Replacements in a nanobody against killer suppression protein HigA

The target is killer suppression protein HigA, from Eubacteriales: MYIIFKDKKLEKTCLNQRRLIQKLGPENGRKMIQRLDSLRAADSLGIMLEFRIGGCHLLKEDRKGTCGLFLEHPYRLIIEPVWDVEPEDISQVNYYEVTVIRVLEVIDYHGN
The starting nanobody, numbered sequentially along the chain: EVQLVESGGGLVQAGGSLRLSCVASGITISLAFLAWYRQPPGNERDWVATINVDETQYADSVKGRFTVSRDNAKNTLYLQMNSLEPEDTATYYCWDEENKIWGQGTLVTVSS

Predicted structure:
């Protein structure tokens, strides 16, 4: 899939392995590289979700409309689909039509 | 709807082994993002292990001694605990990350 980033700073960090490792540490940096490679290789977000590649799953409640991927515990990569036309009903969408995703952030998912 | 029920806890001597079970309902265990946590007496819950579809992670304190596995036919997650130490004494909980559901826990006591 095509990957875009929430902002230029995040893009600069994610496209440079040394900066990823400096920002996230060696284990999370390596996992982040692996997750980005998996996202690039997948034909659609539907494939990522169906096979749960990298632990890809839909998030609920305050993060509804986004997906999480696993990094080193307790960290997660947060992404969202990029829609040509925003769906009115998120429960009725076909994720196999999503070919562009946006990287939003890396969070400590367990730390609240 | 989603329920997790742990069992298999008990009293065991140091150096011994136990296998804990987490029986799930309302989810498909083979696709779930599940974790084991433990709460030592008078302490907070500590992360033990996580299993997603194709990856497992372990806390440093249990690496090489504990193993997570699944039985899809029984919709059950296991924690095999070997070379148990008194410091492993805790109530063990199963956690479903997607649905944010805890089991009720099973007590493990390791005597010296």
């Amino acid at each position: 899939m095509y990957i875009i980033f929430k902002d230029k700073k995040l893009e600069k960090t994610c496209l440079n392995q040394r900066r990823l490792i400096q920002k996230l540490g060696p284990e999370n940096g390596r996992k982040m590289i692996q997750r980005l490679d998996s996202l690039r290789a997948a034909d659609s977000l539907g494939i990522m979700l169906e096979f749960r590649i990298g632990g890809c799953h839909l998030l609920k409640e305050d993060r509804k409309g986004t997906c999480g991927l696993f990094l080193e515990h307790p960290y997660r990569l947060i992404i969202e689909p990029v829609w040509d036309v925003e769906p009115e009903d998120i429960s009725q969408v076909n994720y196999y039509e999503v070919t562009v995703i946006r990287v939003l952030e890396v969070i400590d998912y367990h730390g609240n | 709807e989603v329920q997790l029920v742990e069992s298999g806890g008990g009293l065991v001597q140091a150096g011994g082994s136990l296998r804990l079970s987490c029986v799930a309902s309302g989810i498909t265990i083979s696709l779930a993002f599940l974790a084991w946590y433990r709460q030592p007496p008078g302490n907070e819950r500590d992360w033990v292990a996580t299993i997603n579809v194709d990856e497992t992670q372990y806390a440093d304190s249990v690496k090489g001694r504990f193993t997570v596995s699944r039985d899809n036919a029984k919709n059950t997650l296991y924690l095999q605990m070997n070379s148990l130490e008194p410091e492993d004494t805790a109530t063990y909980y199963c956690w479903d990350e997607e649905n944010k559901i805890w089991g009720q826990g099973t007590l493990v006591t390791v005597s010296s």
Every complex described here was modelled and every effect on binding was computed by scoring those models, so nothing below was measured.

The first mutant carried L31->I/T50->S/E98->D. In the starting design the backbone of the binder's L31, in CDR1, hydrogen-bonded with the target's R52. T50, in CDR2, lay against the target's F70, and E98, in CDR3, formed a salt bridge with R52 and rested on H57. The mutant was disfavored by the calculation, and the starting design stayed in place. I31 and D98 kept their links to R52, and the backbone of D98 gained a hydrogen bond with K60. S50, however, had no lasting contact, and E97 came away from F70. Serine is smaller than threonine, so thinner cover of F70 may have contributed.

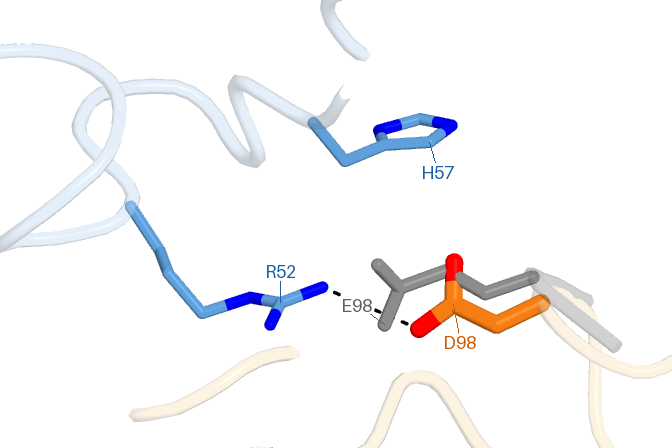
Close-up of E98->D near the target's R52 and H57, with the old side chain gray, the new one orange and the target's residues blue. Dashes in these pictures mark polar contacts in a single prediction; the text counts only contacts that most of the models share.

The second mutant, again built on the starting design, combined E98->V/N99->D/K100->E, all in CDR3. E98 had its salt bridge with R52, N99 hydrogen-bonded with the target's K60, and K100 only grazed Y109. This combination was strongly disfavored by the calculation. V98 lay against R52 and H57, the backbone of D99 held K60, and E100 gained a hydrogen bond with Y109. Elsewhere, F33 lost R52 and E97 lost F70. Two replacements made the loop more acidic and the third removed an acid, so the contacts do not single out a cause.

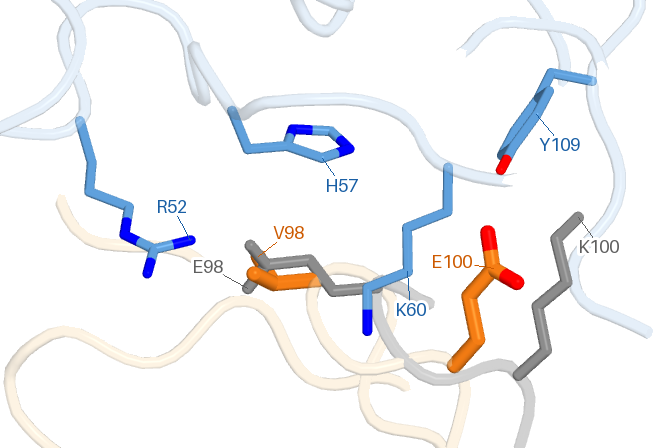
Close-up of E98->V and K100->E, with the target's R52, H57, K60 and Y109.

The next mutant held L31->I/F33->H/Q57->K. F33, in CDR1, covered the target's R52, G55, H57 and F70. Q57, in CDR2, hydrogen-bonded with the backbone of L71 and H73 and lay against E72. L31 still offered its backbone to R52. The calculation strongly disfavored the mutant, and the starting design was kept. The model did not settle on a reliable placement, so no new contacts can be read. Histidine is more polar than phenylalanine, which may have weakened the cover at position 33, but the three changes cannot be separated.

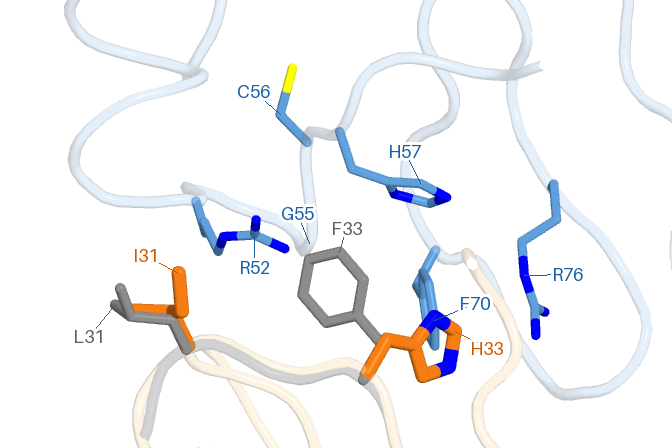
Close-up of F33->H and L31->I laid onto the earlier design's pose, with the target's R52, G55, C56, H57, F70 and R76.

Then came N52->I/V53->P/K100->R. In CDR2, N52 had only brushed the target's F70 while V53 lay against R52. K100 still touched Y109 lightly. The mutant was favored by the calculation and became the working design. I52 now rested on G54 and F70, P53 kept R52, and R100 hydrogen-bonded with Y109. E98 gave up its contact with H57 but kept its salt bridge. The added hydrophobic contact from I52 is a plausible reason, though the three replacements arrived together.

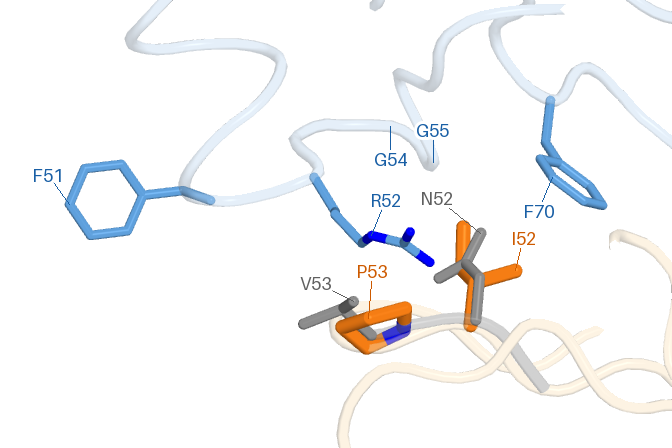
Close-up of N52->I and V53->P, with the target's F51, R52, G54, G55 and F70.

On that design, the next mutant tried L31->H/P53->A/D54->L/E97->G. L31 and P53 both met the target's R52, and D54 hydrogen-bonded with the backbone of G54. E97, in CDR3, lay against F70 and Y109 and formed a salt bridge with R76. The combination was heavily disfavored by the calculation. Its modelled position was too uncertain to give contacts. Glycine has no charged side chain to pair with R76, so the loss of E97 probably hurt, but its share of the effect is unknown.

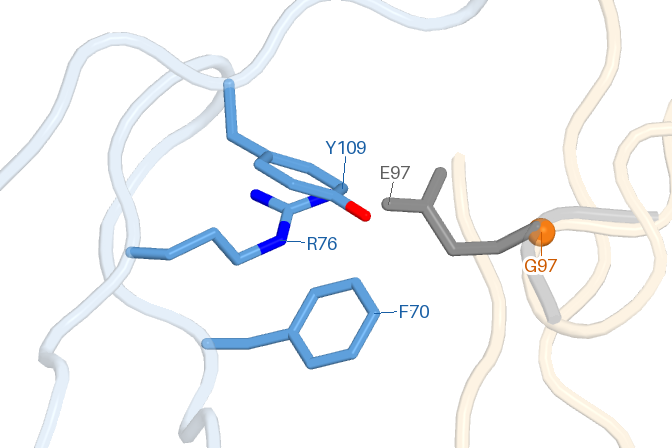
Close-up of E97->G laid onto the earlier design's pose, with the target's F70, R76 and Y109.

F33->T/I52->T followed. F33 still covered the target's R52, G55, H57 and F70, and I52 rested on G54 and F70. The calculation strongly disfavored the pair, leaving the working design unchanged. T33 did no more than skim G55, while T52 kept F70 but lost G54. E98 regained contact with H57. Threonine is smaller and more polar than either residue it replaced, so lost hydrophobic cover is the likely reason.

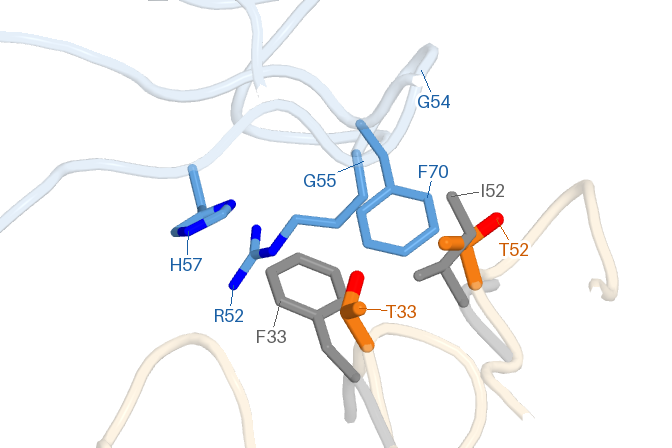
Close-up of F33->T and I52->T, with the target's R52, G54, G55, H57 and F70.

Another mutant brought F33->Y/T50->H/R100->D. F33 had its four-residue patch, T50 lay against the target's F70, and R100 hydrogen-bonded with Y109. The result was strongly disfavored by the calculation. Y33 kept F70 and gained a hydrogen bond with R76, but lost R52, G55 and H57. H50 still met F70. D100 lost Y109 and sat near the target's E61, which is also negative. Repulsion there, together with the smaller patch under Y33, may account for the result, despite new contacts from I52, E97 and E98.

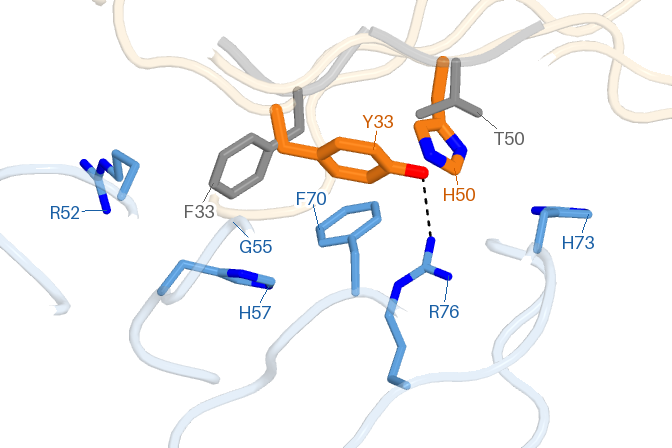
Close-up of F33->Y and T50->H, with the target's R52, G55, H57, F70, H73 and R76.

The next mutant paired F33->L/E98->V. F33 covered the same four target residues as before, and E98 held its salt bridge with R52. This pair was favored by the calculation and was carried forward. L33 kept all four contacts. V98 gave up the salt bridge and settled on H57, where E97 joined it. L31 exchanged its backbone hydrogen bond with R52 for contact with F51. Greater nonpolar contact is a reasonable inference. V98 had also appeared in the earlier, strongly disfavored CDR3 combination, so its effect seems to depend on the accompanying changes.

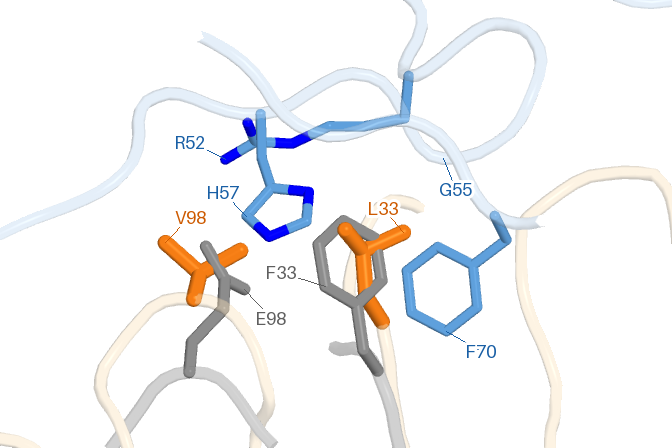
Close-up of F33->L and E98->V, with the target's R52, G55, H57 and F70.

P53->Y/V98->D/N99->W was tried on the new working design. P53 rested on the target's R52, V98 on H57, and N99 made only light contact with K60. The calculation strongly disfavored the mutant. D98 restored a salt bridge with R52, but Y53 met F51 and R52 only glancingly and W99 found no stable partner. L33 lost F70, I52 lost G54, and L31 left F51 for R52. The salt bridge apparently did not make up for the lost nonpolar contacts.

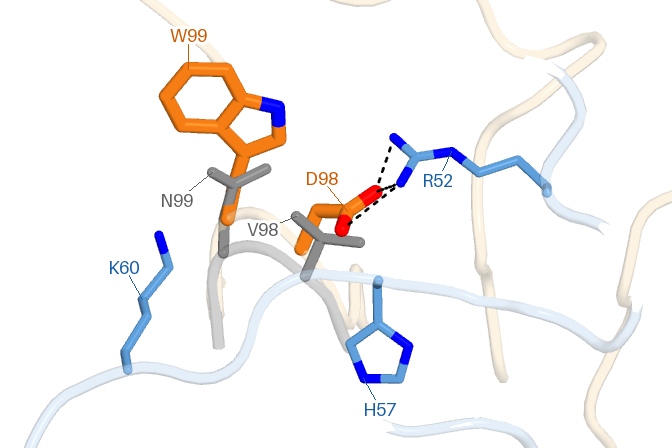
Close-up of V98->D and N99->W, with the target's R52, H57 and K60.

The following mutant had L31->M/E97->Q/V98->I/R100->K. L31 lay against the target's F51 and V98 against H57. E97 met H57, F70 and Y109 and paired with R76, while R100 had slight contact with E61, Y109 and N112. The set was disfavored by the calculation, so the working design remained. M31 added R52, and the backbone of I98 gained K60. Q97 kept H57 and F70 but lost Y109, and could offer R76 only a hydrogen bond. Glutamine is neutral, so the missing charge pairing is a likely contributor.

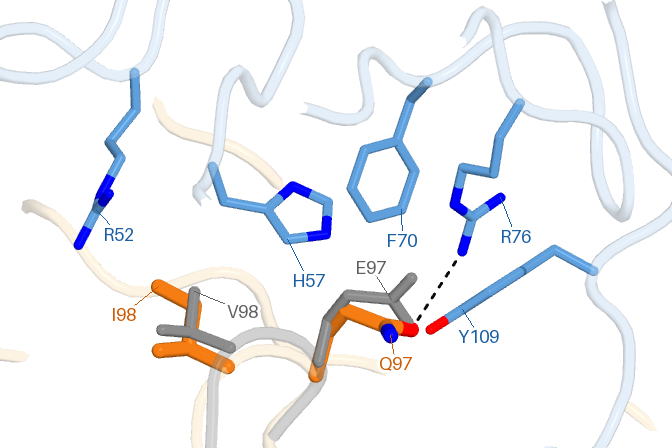
Close-up of E97->Q and V98->I, with the target's R52, H57, F70, R76 and Y109.

I52->T/E55->D/E97->A/R100->W came next. I52 rested on the target's G54 and F70, E55 in CDR2 formed salt bridges with K31 and R35, E97 paired with R76, and R100 made its slight contacts. The mutant was strongly disfavored by the calculation. The model gave no dependable arrangement from which to describe new contacts. Alanine cannot supply the negative charge that E97 offered R76, which may be part of the reason.

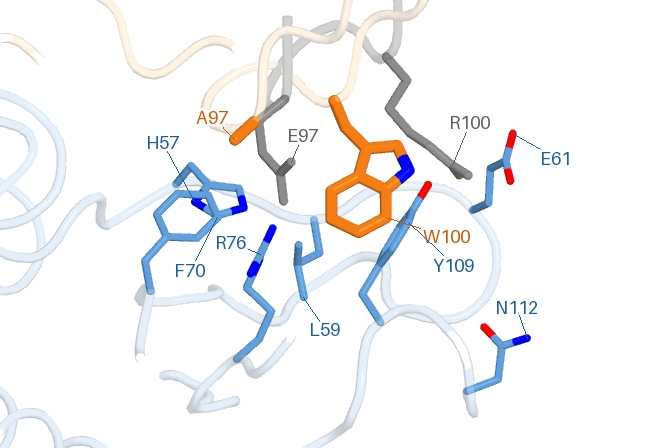
Close-up of E97->A and R100->W, with the target's H57, L59, E61, F70, R76, Y109 and N112.

The next combination was I52->L/E55->L/Q57->L/R100->Q. It altered the I52 contact with G54 and F70, the E55 salt bridges with K31 and R35, the Q57 hydrogen bonds with the backbone of L71 and H73, and the light touches of R100. The calculation strongly disfavored it. L52 met G55 and F70, but L55 had no lasting partner, L57 only skirted K31 and L71, and Q100 barely reached Y109. L33 also lost F70. Leucine can neither form salt bridges nor hydrogen-bond through its side chain, so two polar anchors were probably lost.

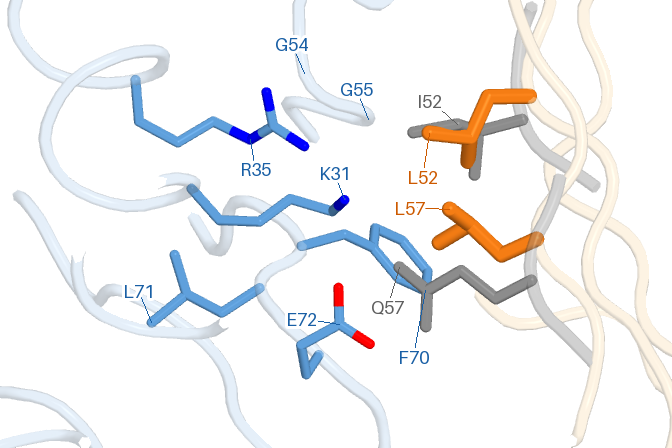
Close-up of I52->L and Q57->L, with the target's K31, R35, G54, G55, F70, L71 and E72.

L31->D/T50->Y/I52->S followed on the same working design. L31 rested on the target's F51, T50 on F70, and I52 on G54 and F70. The mutant was strongly disfavored by the calculation. D31 had only faint contact with R52, and S52 had nothing stable. Y50 kept F70, and D54 hydrogen-bonded with the backbone of G54, but E97 lost Y109. Exchanging two hydrophobic side chains for polar ones probably cost nonpolar contact.

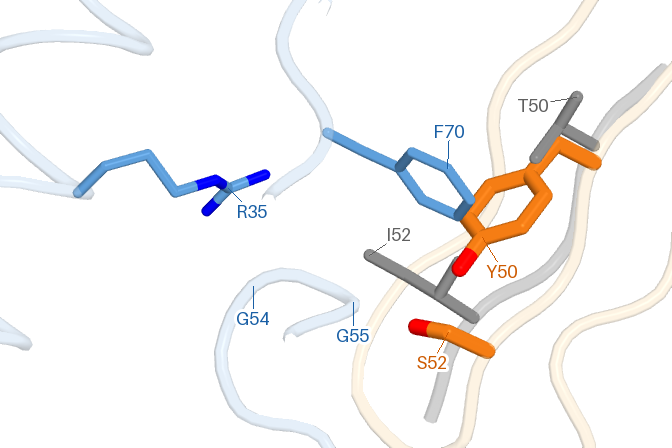
Close-up of I52->S and T50->Y, with the target's R35, G54, G55 and F70.

Another mutant carried Q57->N/W95->S/R100->H. Q57 held the backbone of the target's L71 and H73, W95 in CDR3 lay against G111, and R100 made light contacts. The calculation disfavored it, though less severely than the previous mutant. N57 hydrogen-bonded with K31 instead, and S95 had no stable contact. H100 hydrogen-bonded with Y109 and also met G111. Y37 reached H73 and N99 reached K60, while E97 lost H57 and Y109. Asparagine is shorter than glutamine, which may explain the lost anchor at position 57.

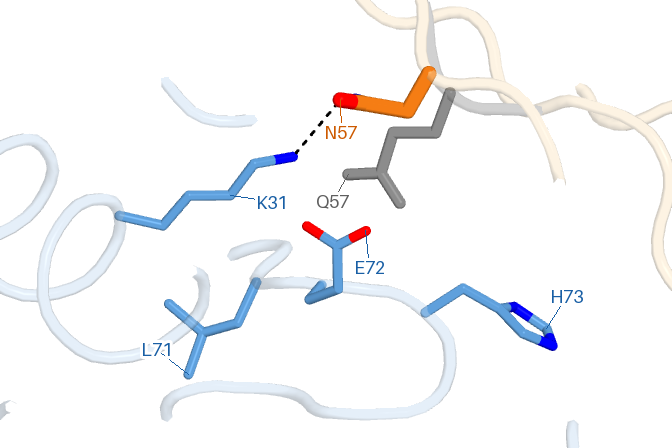
Close-up of Q57->N, with the target's K31, L71, E72 and H73.

L31->D/L33->N/P53->R/R100->Y was then tested. L31 lay against the target's F51, L33 covered R52, G55, H57 and F70, P53 met R52, and R100 had its slight contacts. The mutant was strongly disfavored by the calculation. Several hydrogen bonds appeared: from the backbone of D31 to R52, from N33 to the backbone of G55, from R53 to the backbone of F51, and between Y100 and Y109. N33 nevertheless lost R52 and H57. A polar side chain in that hydrophobic position may have cost more than the hydrogen bonds returned.

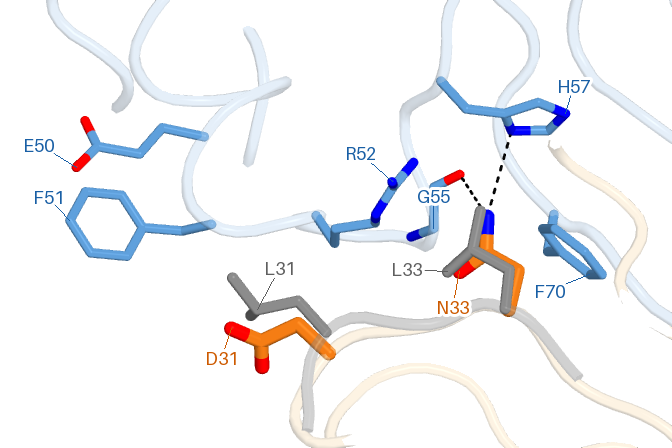
Close-up of L33->N and L31->D, with the target's E50, F51, R52, G55, H57 and F70.

The next mutant combined L31->Y/P53->L/E97->R/V98->N. These residues had met the target's F51, R52, and H57, with E97 also contacting F70 and Y109 and pairing with R76. The calculation strongly disfavored the combination, and its uncertain placement left no contacts to interpret. Replacing E97 with arginine puts a positive charge where a negative one had paired with R76. That reversal is probably unfavorable, although three other positions changed too.

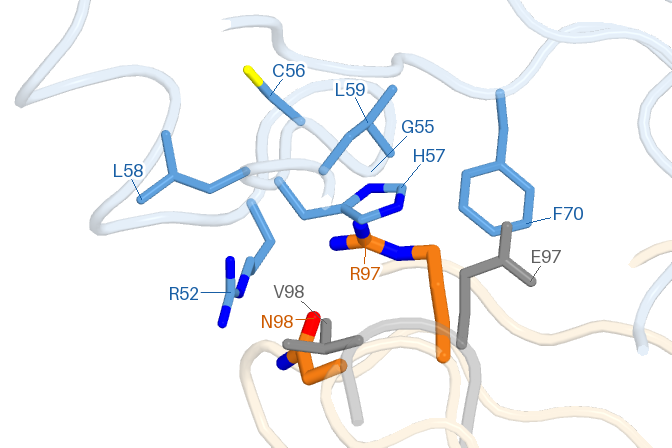
Close-up of E97->R and V98->N laid onto the earlier design's pose, with the target's R52, G55, C56, H57, L58, L59 and F70.

T28->S/S30->R/D54->G/N99->P came next. T28 and S30, in CDR1, and D54, in CDR2, had no stable contact with the target, while N99 lightly touched K60. This set was favored by the calculation and became the working design. The new side chains at 28, 30 and 54 still made no lasting contact, and P99 touched K60 as lightly as before. The backbones of L31 and V98 gained hydrogen bonds with R52 and K60. Those may have helped, but the contacts do not show which replacement mattered.

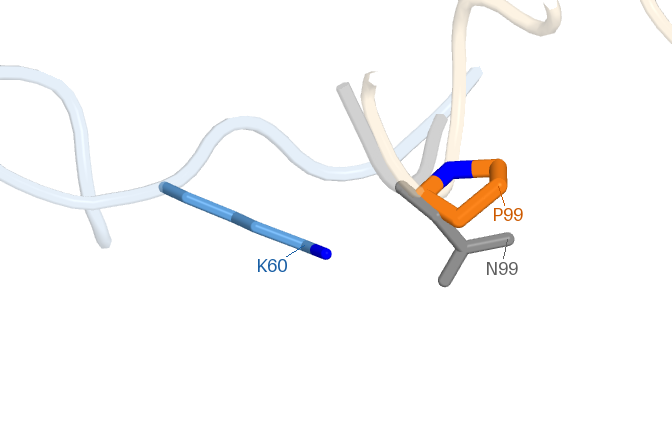
Close-up of N99->P, with the target's K60.

The next mutant tried A32->Q/I52->V/P53->D/P99->Q on this design. A32 in CDR1 slightly touched the target's R52, I52 lay on G54 and F70, P53 on R52, and P99 near K60. The calculation strongly disfavored it. Q32 had no stable contact, V52 kept only F70, and Q99 still just grazed K60. D53 left R52, met the target's I53 and G54, and hydrogen-bonded with the backbone of G54. V98 also lost H57. Valine is smaller than isoleucine, so reduced cover at position 52 may have contributed.

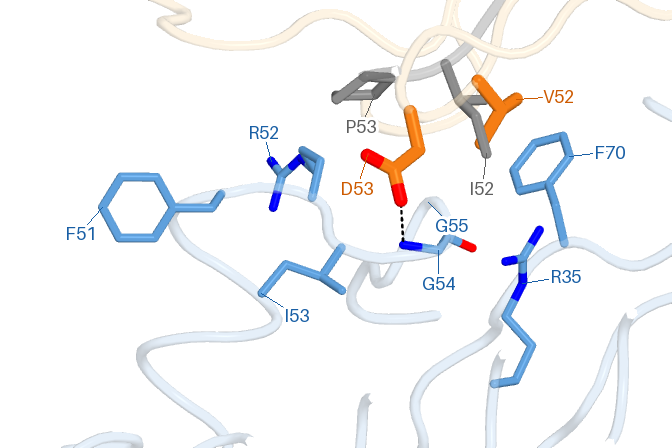
Close-up of I52->V and P53->D, with the target's R35, F51, R52, I53, G54, G55 and F70.

L33->T/Q57->H was also tried on the working design. L33 covered the target's R52, G55, H57 and F70, and Q57 held the backbone of L71 and H73 beside E72. The pair was strongly disfavored by the calculation. T33 retained only slight contact with R52 and G55. The binder's new H57 met F70 and hydrogen-bonded with E72, but lost the backbone of L71 and H73. E97 also left F70. Threonine's smaller nonpolar surface probably weakened the center, while the change at 57 removed a second anchor.

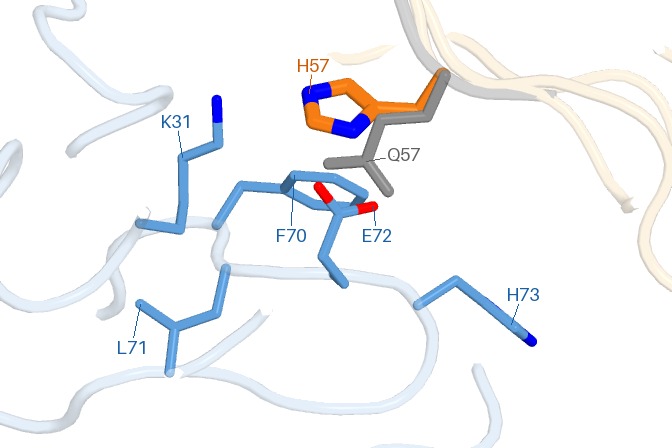
Close-up of Q57->H, with the target's K31, F70, L71, E72 and H73.

The best design overall was therefore the mutant that introduced T28->S/S30->R/D54->G/N99->P, on top of the earlier favored replacements. It was strongly favored by the calculation over the starting nanobody: EVQLVESGGGLVQAGGSLRLSCVASGISIRLALLAWYRQPPGNERDWVATIIPGETQYADSVKGRFTVSRDNAKNTLYLQMNSLEPEDTATYYCWDEVPRIWGQGTLVTVSS

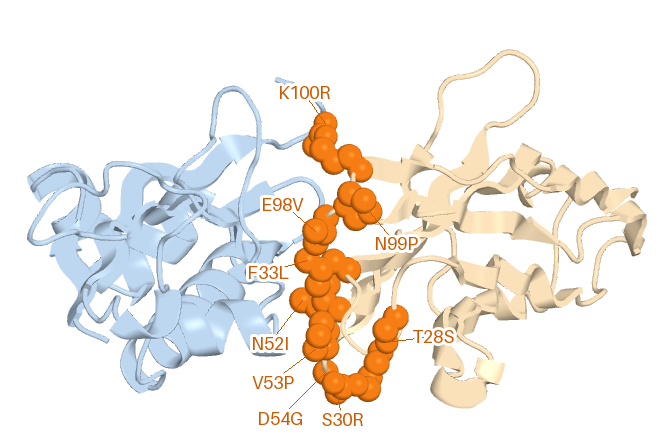
The whole final complex, with the target pale blue, the binder pale orange, and the side chains that differ from the start shown as orange spheres.

The predictions favor a binder with a hydrophobic center and polar anchors around it. Position 33 needs a sizeable nonpolar side chain to cover the target's R52, G55, H57 and F70. Phenylalanine and leucine both did this, while histidine, threonine, tyrosine and asparagine appeared only in disfavored mutants. Position 52 did best with isoleucine against G54 and F70. Threonine, serine, leucine and valine all fared worse in combination, so being hydrophobic may not be enough there. T50 adds contact with F70, and P53 suits the surface beside R52.

Around that center, the predictions favor keeping E55 for K31 and R35, Q57 for the backbone of L71 and H73, and E97 for R76. No substitute tried at these three positions was in a favored mutant, though other changes always came along. At 98, valine resting on H57 was kept, but its record was mixed. At 100, arginine remains the best supported choice near Y109, and an acid looks risky beside E61. A proline at 99 was compatible with the best design, without proof that it helped.

What to avoid, on this evidence, is polar or much smaller side chains at 33 and 52, and loss of the acids at 55 and 97. New hydrogen bonds or salt bridges are not enough by themselves, since several disfavored mutants gained them while losing nonpolar contact.